How does a small protein hold on to a surface where greasy side chains lie next to acidic ones and to exposed stretches of backbone? Covering the hydrocarbon is favorable, but each polar group buried along with it gives up its water and needs a new partner. That is the problem posed by our target, a DUF3263 domain-containing protein from Arthrobacter.

Here is the target sequence: MISERDQQRRTCAAFRQTSLSLYELWLRYVGLGGNAGEEEVDAYLYSSLLLPAFERDMLAHAVNEFIAEQPAPPRAPYSGEGRGGS

Our binder is a nanobody, and it starts out like this: QVQLQESGGGLVQAGGSLRLSCAASGSTSSINPMGWYRQAPGKEREFVAAINRRGVTIYADSVKGRFTISRDNAKNTVYLQMNSLKPEDTAVYYCAVSLRGVVGGQYWGQGTQVTVSS

Computed backbone of the complex, before any changes:
């Protein structure tokens, strides 16, 4: 169970670990249907403003969508992985 | 001011399907997005799915692949097709809408009960 403030803090933490600028995050958020201005998003992420559930969830999704688009790091292979057909 | 009317809830066996509907009326010209939340007993209301006016969809991980959200913009109606239902999907399902350009303009329906028996 995630409190409103816990959601805010964890969304900000995730955003800060991405290469997104605030403007890029905001554009993604608006593209999902978000209704807050860029300034209100900034205020929310840095604890100056609370947003309704839909806005918080759209922002969280925008961050997570970007994270999911990033290439996965290469995995270390096990012996014989992918080439063991001899 | 927006009024929301949910329908389609009920009792269903695990593995079954239900289709929820929510019609918005009133000052509806700015609605974007529309979606569904749910609340099980003793838990907080949680996000299920949303769809914006252009048809872009978002799903919570727990329902992805099983639930499908759609909307009819002409009727200001959002639908949730719920397939492969599990007992853990048991909750009151709430329709929610936001108005474009109105922060804090989020509206909720009264909720419809979905009960999935094992």
């Amino acid at each position: 169970m995630i409190s409103e403030r816990d959601q805010q803090r964890r969304t900000c933490a995730a955003f800060r670990q991405t290469s997104l600028s605030l403007y890029e995050l905001w554009l993604r958020y608006v593209g999902l249907g978000g209704n807050a201005g860029e300034e209100e998003v900034d205020a929310y992420l840095y604890s100056s403003l609370l947003l309704p559930a839909f806005e918080r969830d759209m922002l969280a999704h925008a961050v997570n969508e970007f994270i999911a688009e990033q290439p996965a790091p290469p995995r270390a292979p096990y012996s014989g992985e992918g080439r063991g057909g001899s | 001011q927006v009024q929301l009317q949910e329908s389609g809830g009920g009792l269903v066996q695990a593995g079954g399907s239900l289709r929820l509907s929510c019609a918005a009326s009133g000052s509806t010209s700015s609605i974007n997005p529309m979606g569904w939340y749910r609340q099980a007993p003793g838990k907080e209301r949680e996000f299920v799915a949303a769809i914006n006016r252009r048809g872009v969809t978002i799903y919570a991980d727990s329902v992805k692949g099983r639930f499908t959200i759609s909307r009819d913009n002409a009727k200001n109606t959002v639908y949730l097709q719920m397939n492969s239902l599990k007992p853990e999907d048991t909750a009151v399902y709430y329709c929610a809408v936001s108005l474009r350009g109105v922060v804090g303009g989020q509206y909720w329906g009264q909720g419809t009960q979905v009960t999935v028996s094992s």

Residues are numbered sequentially along each chain, with no antibody numbering scheme. Every structure and outcome here is a computed prediction, untested by experiment.

In the starting complex, the target's F54 lies against the binder's P33, Y37, A96 and Q106. The binder's CDR2 covers the target's G31 and L32, while CDR1 and CDR3 reach a target loop carrying N35. Each mutant is made from the best design so far, which I call the parent sequence, and is compared with it.

We begin with N32H+V102S. The binder's N32, in CDR1, makes a backbone hydrogen bond to the target's N35, which V102, in CDR3, only grazes. This mutant ranks lower. It has no reliable modelled position on the target, so we cannot read its new contacts or say which edit is responsible.

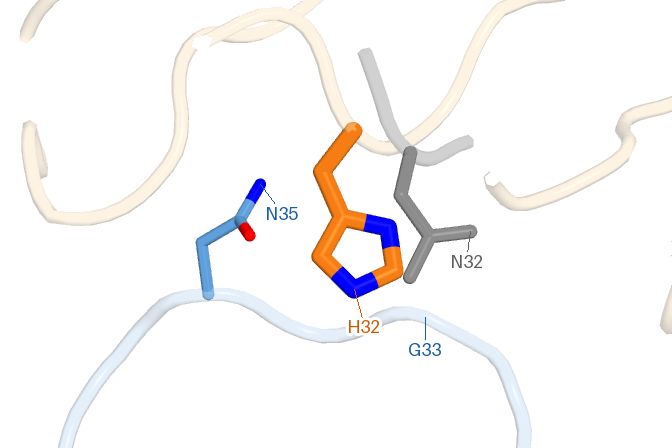
N32H near target G33 and N35, with the old side chain in gray, the new one in orange and target residues in blue. Dashes in these pictures mark polar contacts in a single prediction; the text goes by what most predictions agree on, which may be fewer bonds.

Now take N32S+I58P. The same asparagine changes, along with I58 in CDR2, which rests against the target's L32, M58 and H61. The result is a predicted loss, again with an uncertain placement. Proline restricts the backbone and lacks isoleucine's reach, which could spoil that packing, but the serine may contribute too.

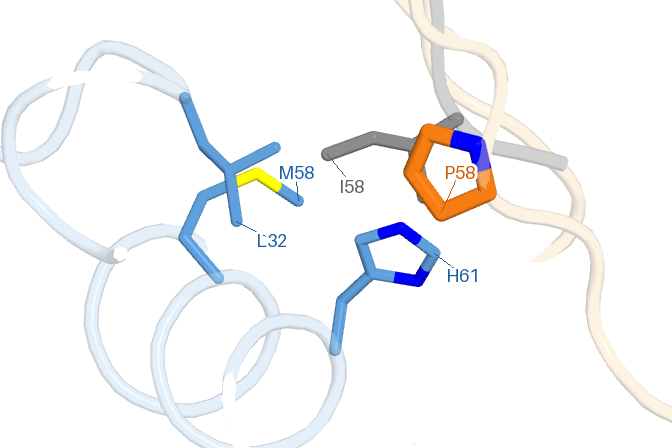
The I58P edit, with target L32, M58 and H61.

In G104V, the edit falls on a CDR3 glycine that just brushes the target's P52. The mutant ranks higher and becomes the parent sequence. Valine fits against the target's N35, A36, P52 and E55, probably filling space that glycine leaves empty, and it may also steady the loop.

The neighbors adjust as well. The binder's R100 gains a salt bridge to target E40, and its N32 meets target G33. In exchange, binder Y37 and V103 lose their packing with target A53 and A36 respectively, and binder L99 loses a backbone hydrogen bond to target N35.

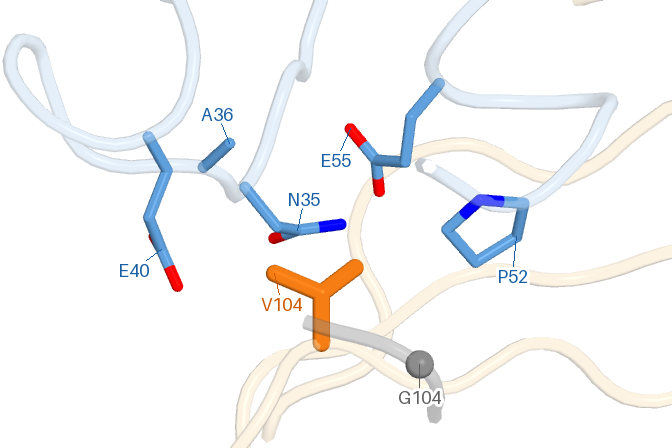
G104V among target N35, A36, E40, P52 and E55.

What about R54L? In this parent sequence, the binder's R54, in CDR2, has only a glancing contact with target G31. The ranking is essentially unchanged, and we keep arginine. Leucine finds no lasting partner on the target, which suggests that neither side chain contributes much in this setting.

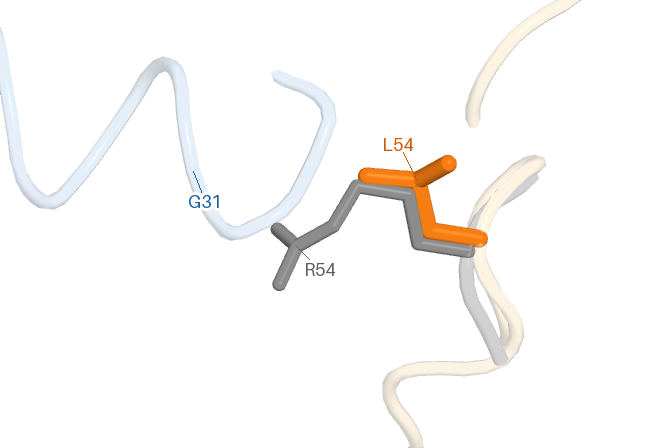
R54L beside target G31.

G35I replaces a CDR1 glycine that lies just within reach of the target's F54. Here we get a large predicted loss, and the complex is no longer well defined. A faint contact need not mean spare room: this glycine may be what leaves space for the phenyl ring or for the binder's own side chains.

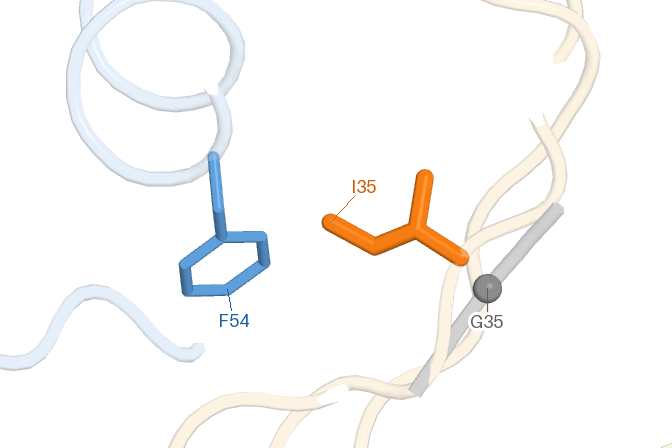
G35I beside target F54.

S98T+Q106E changes two CDR3 residues. S98 hydrogen bonds to the target's N35 and E55 and touches F54. Q106 lies against the target's P52 and F54 and hydrogen bonds to the backbone of A53 and F54. The pair ranks far lower.

Threonine keeps the serine's contacts and adds packing against E55. Glutamate keeps P52 and the bond to A53, but loses both kinds of contact with F54. It also brings a negative charge toward the target's acidic E55 and D57, so it is the likelier culprit, although the edits are not separated here.

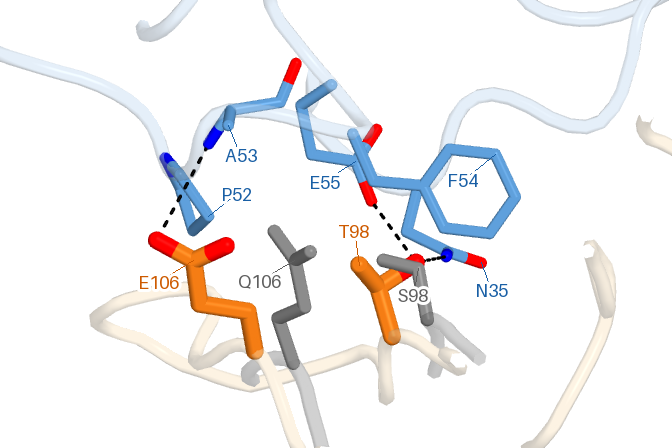
S98T+Q106E, with target N35, P52, A53, F54 and E55.

Now consider S98T+L99S. S98 starts with those same contacts, and its neighbor L99 only skims the target's N35. This is a predicted gain, and both edits join G104V in the parent sequence.

T98 again keeps its hydrogen bonds and adds packing against target E55, while S99 stays as peripheral as the leucine. Elsewhere, the target's M58 trades contact with binder F47 and I58 for contact with P33, and binder N32 eases away from target G33. Threonine's extra methyl group may improve the fit, or serine may better suit the loop; we cannot divide the credit. The result does strengthen the suspicion that Q106E causes the previous loss.

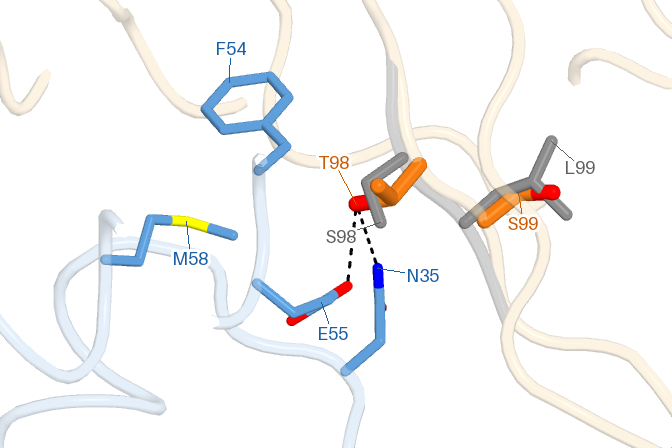
S98T+L99S, with target N35, F54, E55 and M58.

With I58T+V104P we edit two separate patches. The binder's I58 now contacts target L32 and H61, and V104 covers target N35, A36, P52 and E55. The mutant falls far below the parent sequence, and its placement cannot be trusted. Threonine makes one patch more polar and proline constrains the backbone at the other, so either could do harm.

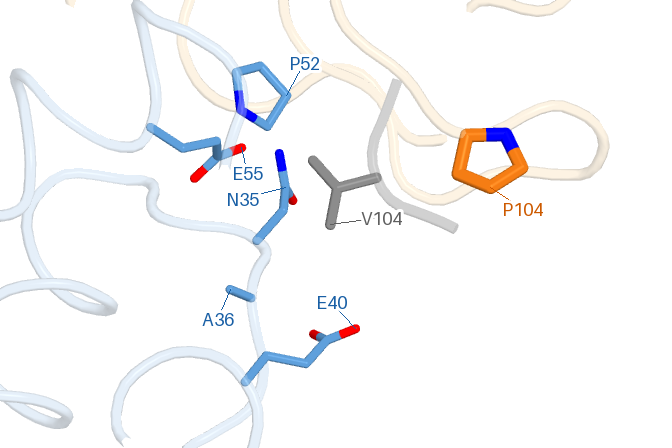
V104P, laid onto the parent sequence's pose, with target N35, A36, E40, P52 and E55.

R54Y+I58L stays within CDR2. In the current parent sequence, R54 hydrogen bonds to the backbone of target G31, and I58 sits against target L32 and H61. The predicted loss is large, with no dependable complex to inspect. Tyrosine may fit poorly where a flexible arginine reaches the backbone, and leucine, though as greasy as isoleucine, branches at a different carbon. Both explanations remain open.

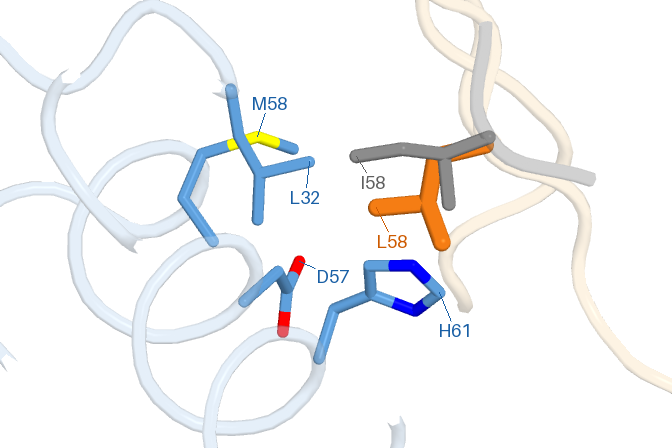
The I58L edit, with target L32, D57, M58 and H61.

Then we have I58T alone, changing only the residue that meets the target's L32 and H61. It ranks far lower. Threonine still touches H61 but lets go of L32, and the binder's N52 loses its hydrogen bond to the L32 backbone. Renewed contact between binder N32 and target G33 does not make up for it. The likely lesson is that isoleucine's hydrophobic contact also holds a neighboring polar contact in place.

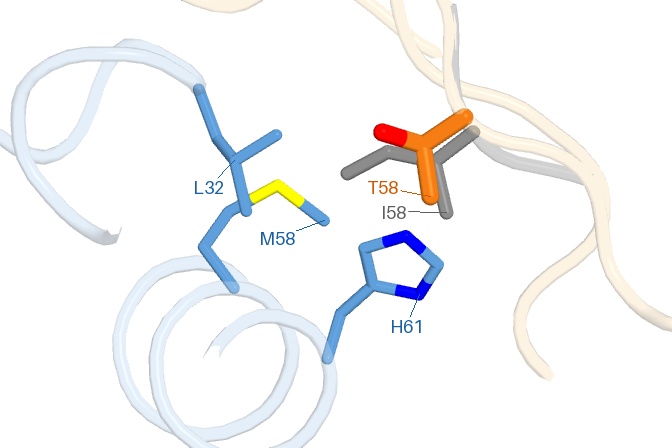
I58T facing target L32, M58 and H61.

N32S also comes back on its own. At this stage, the binder's N32 makes only faint contact with target G33. We see a large predicted loss, and the mutant settles into no clear position. The contacts do not explain this; perhaps asparagine helps to shape CDR1 from within.

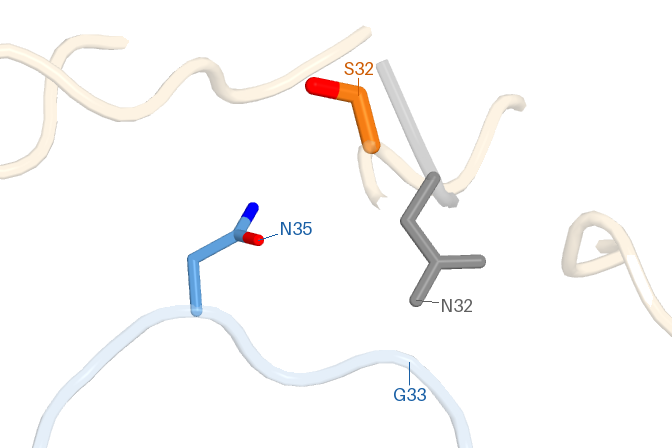
N32S near target G33 and N35.

R100P+V104A returns us to CDR3, where R100 now leans on target N35 and V104 spans target N35, A36, P52 and E55. This mutant ranks well below the parent sequence, a large drop, and its contacts are unresolved. Alanine would fill less space than valine, and proline could bend the loop, but neither effect is isolated.

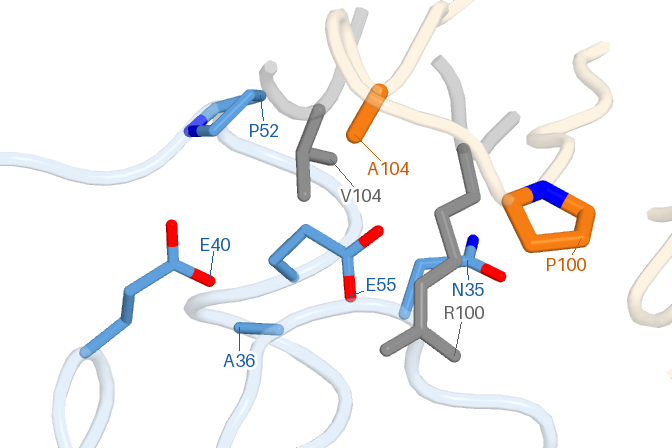
R100P+V104A, with target N35, A36, E40, P52 and E55.

V56A trims a CDR2 residue that lightly touches the target's G31 and L32. The outcome is a steep predicted loss. Alanine keeps no consistent contact with the target, yet so small a lost contact hardly accounts for the size of the effect. Valine may support the CDR2 hairpin, as beta-branched residues often do.

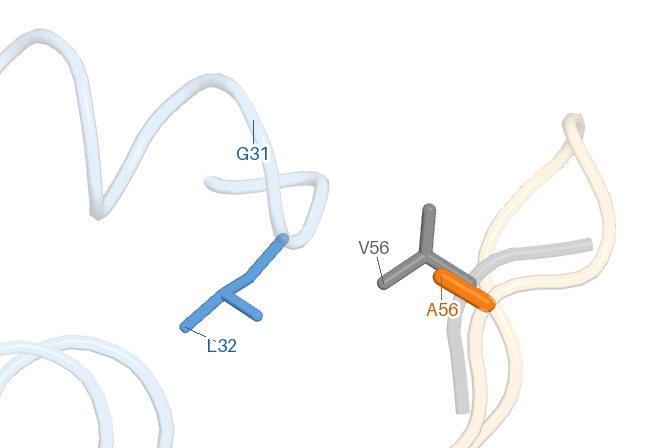
V56A near target G31 and L32.

What happens with P33R? This CDR1 proline nestles against the target's G33, F54 and M58. The mutant ranks far lower, and no convincing arrangement of the two proteins emerges. A long, charged side chain probably cannot fit where a compact ring meets hydrophobic residues, and the loop also gives up proline's rigidity.

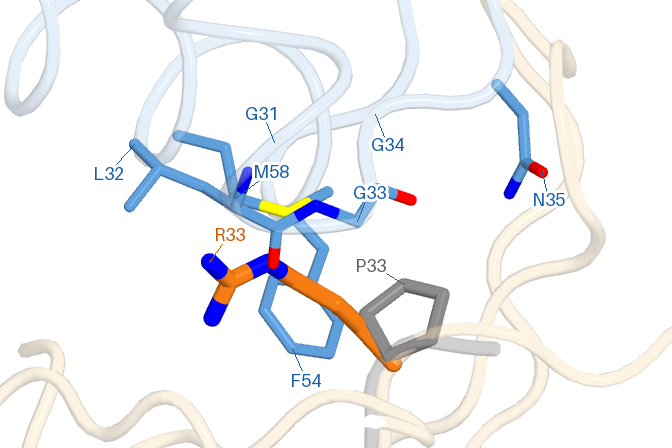
P33R, laid onto the parent sequence's pose, with target G31 through N35, F54 and M58.

G35L+R100P changes the binder glycine at the edge of target F54 and the arginine lying along target N35. A large predicted loss follows, with the binding geometry left in doubt. Leucine could crowd position 35, as we suspect isoleucine does, but the proline in CDR3 may be damaging too.

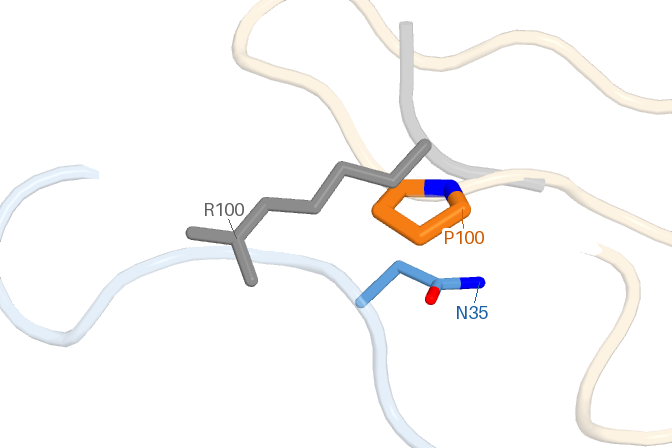
R100P, laid onto the parent sequence's pose, beside target N35.

T98S+V104G restores two starting residues. T98 hydrogen bonds to target N35 and E55 and presses against F54 and E55, while V104 contacts target N35, A36, P52 and E55. The mutant ranks far lower.

Serine keeps the hydrogen bonds but loses the packing against E55, and glycine retains only a trace of contact with P52. Binder P33 also loses target M58. There are some gains: binder F47 meets target D57, I58 meets M58, and S99 makes a backbone hydrogen bond to N35. Evidently they do not compensate, which suggests that close packing by CDR3 matters beyond its hydrogen bonds.

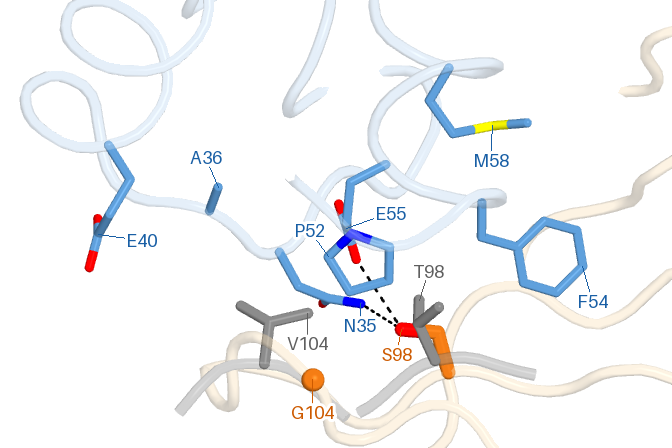
T98S+V104G, with target N35, A36, E40, P52, F54, E55 and M58.

The best design overall is therefore S98T+L99S+G104V. It ranks far higher than the start, and its predicted interface is moderately confident.

Here is its sequence: QVQLQESGGGLVQAGGSLRLSCAASGSTSSINPMGWYRQAPGKEREFVAAINRRGVTIYADSVKGRFTISRDNAKNTVYLQMNSLKPEDTAVYYCAVTSRGVVVGQYWGQGTQVTVSS

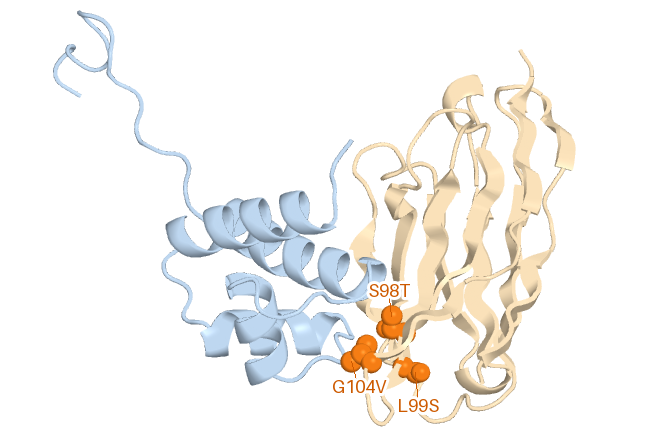
The whole final complex, with the target in pale blue, the binder in pale orange and the side chains changed by S98T+L99S+G104V as orange spheres.

So what does this target want from a binder? The predictions favor a snug enclosure for its F54, formed by the binder's P33, Y37, A50, A96, T98 and Q106, with glycine kept at binder position 35. They favor branched hydrophobic side chains on two nearby patches: isoleucine at 58 against target L32 and H61, and valine at 104 against target N35, A36, P52 and E55.

The target's polar groups are met mostly by neutral partners. Binder Y37 bonds to target D57, T98 to N35 and E55, N52 to the backbone of G31 and L32, and Q106 to the backbone of A53 and F54.

The predictions argue against bulk at binder position 35, arginine at 33 and a smaller, polar residue at 58. Less directly, since the evidence comes from paired edits, they discourage an acid at 106 and proline at 58, 100 or 104. And they favor leaving the binder's N32 and V56 alone, however little those residues appear to touch the target.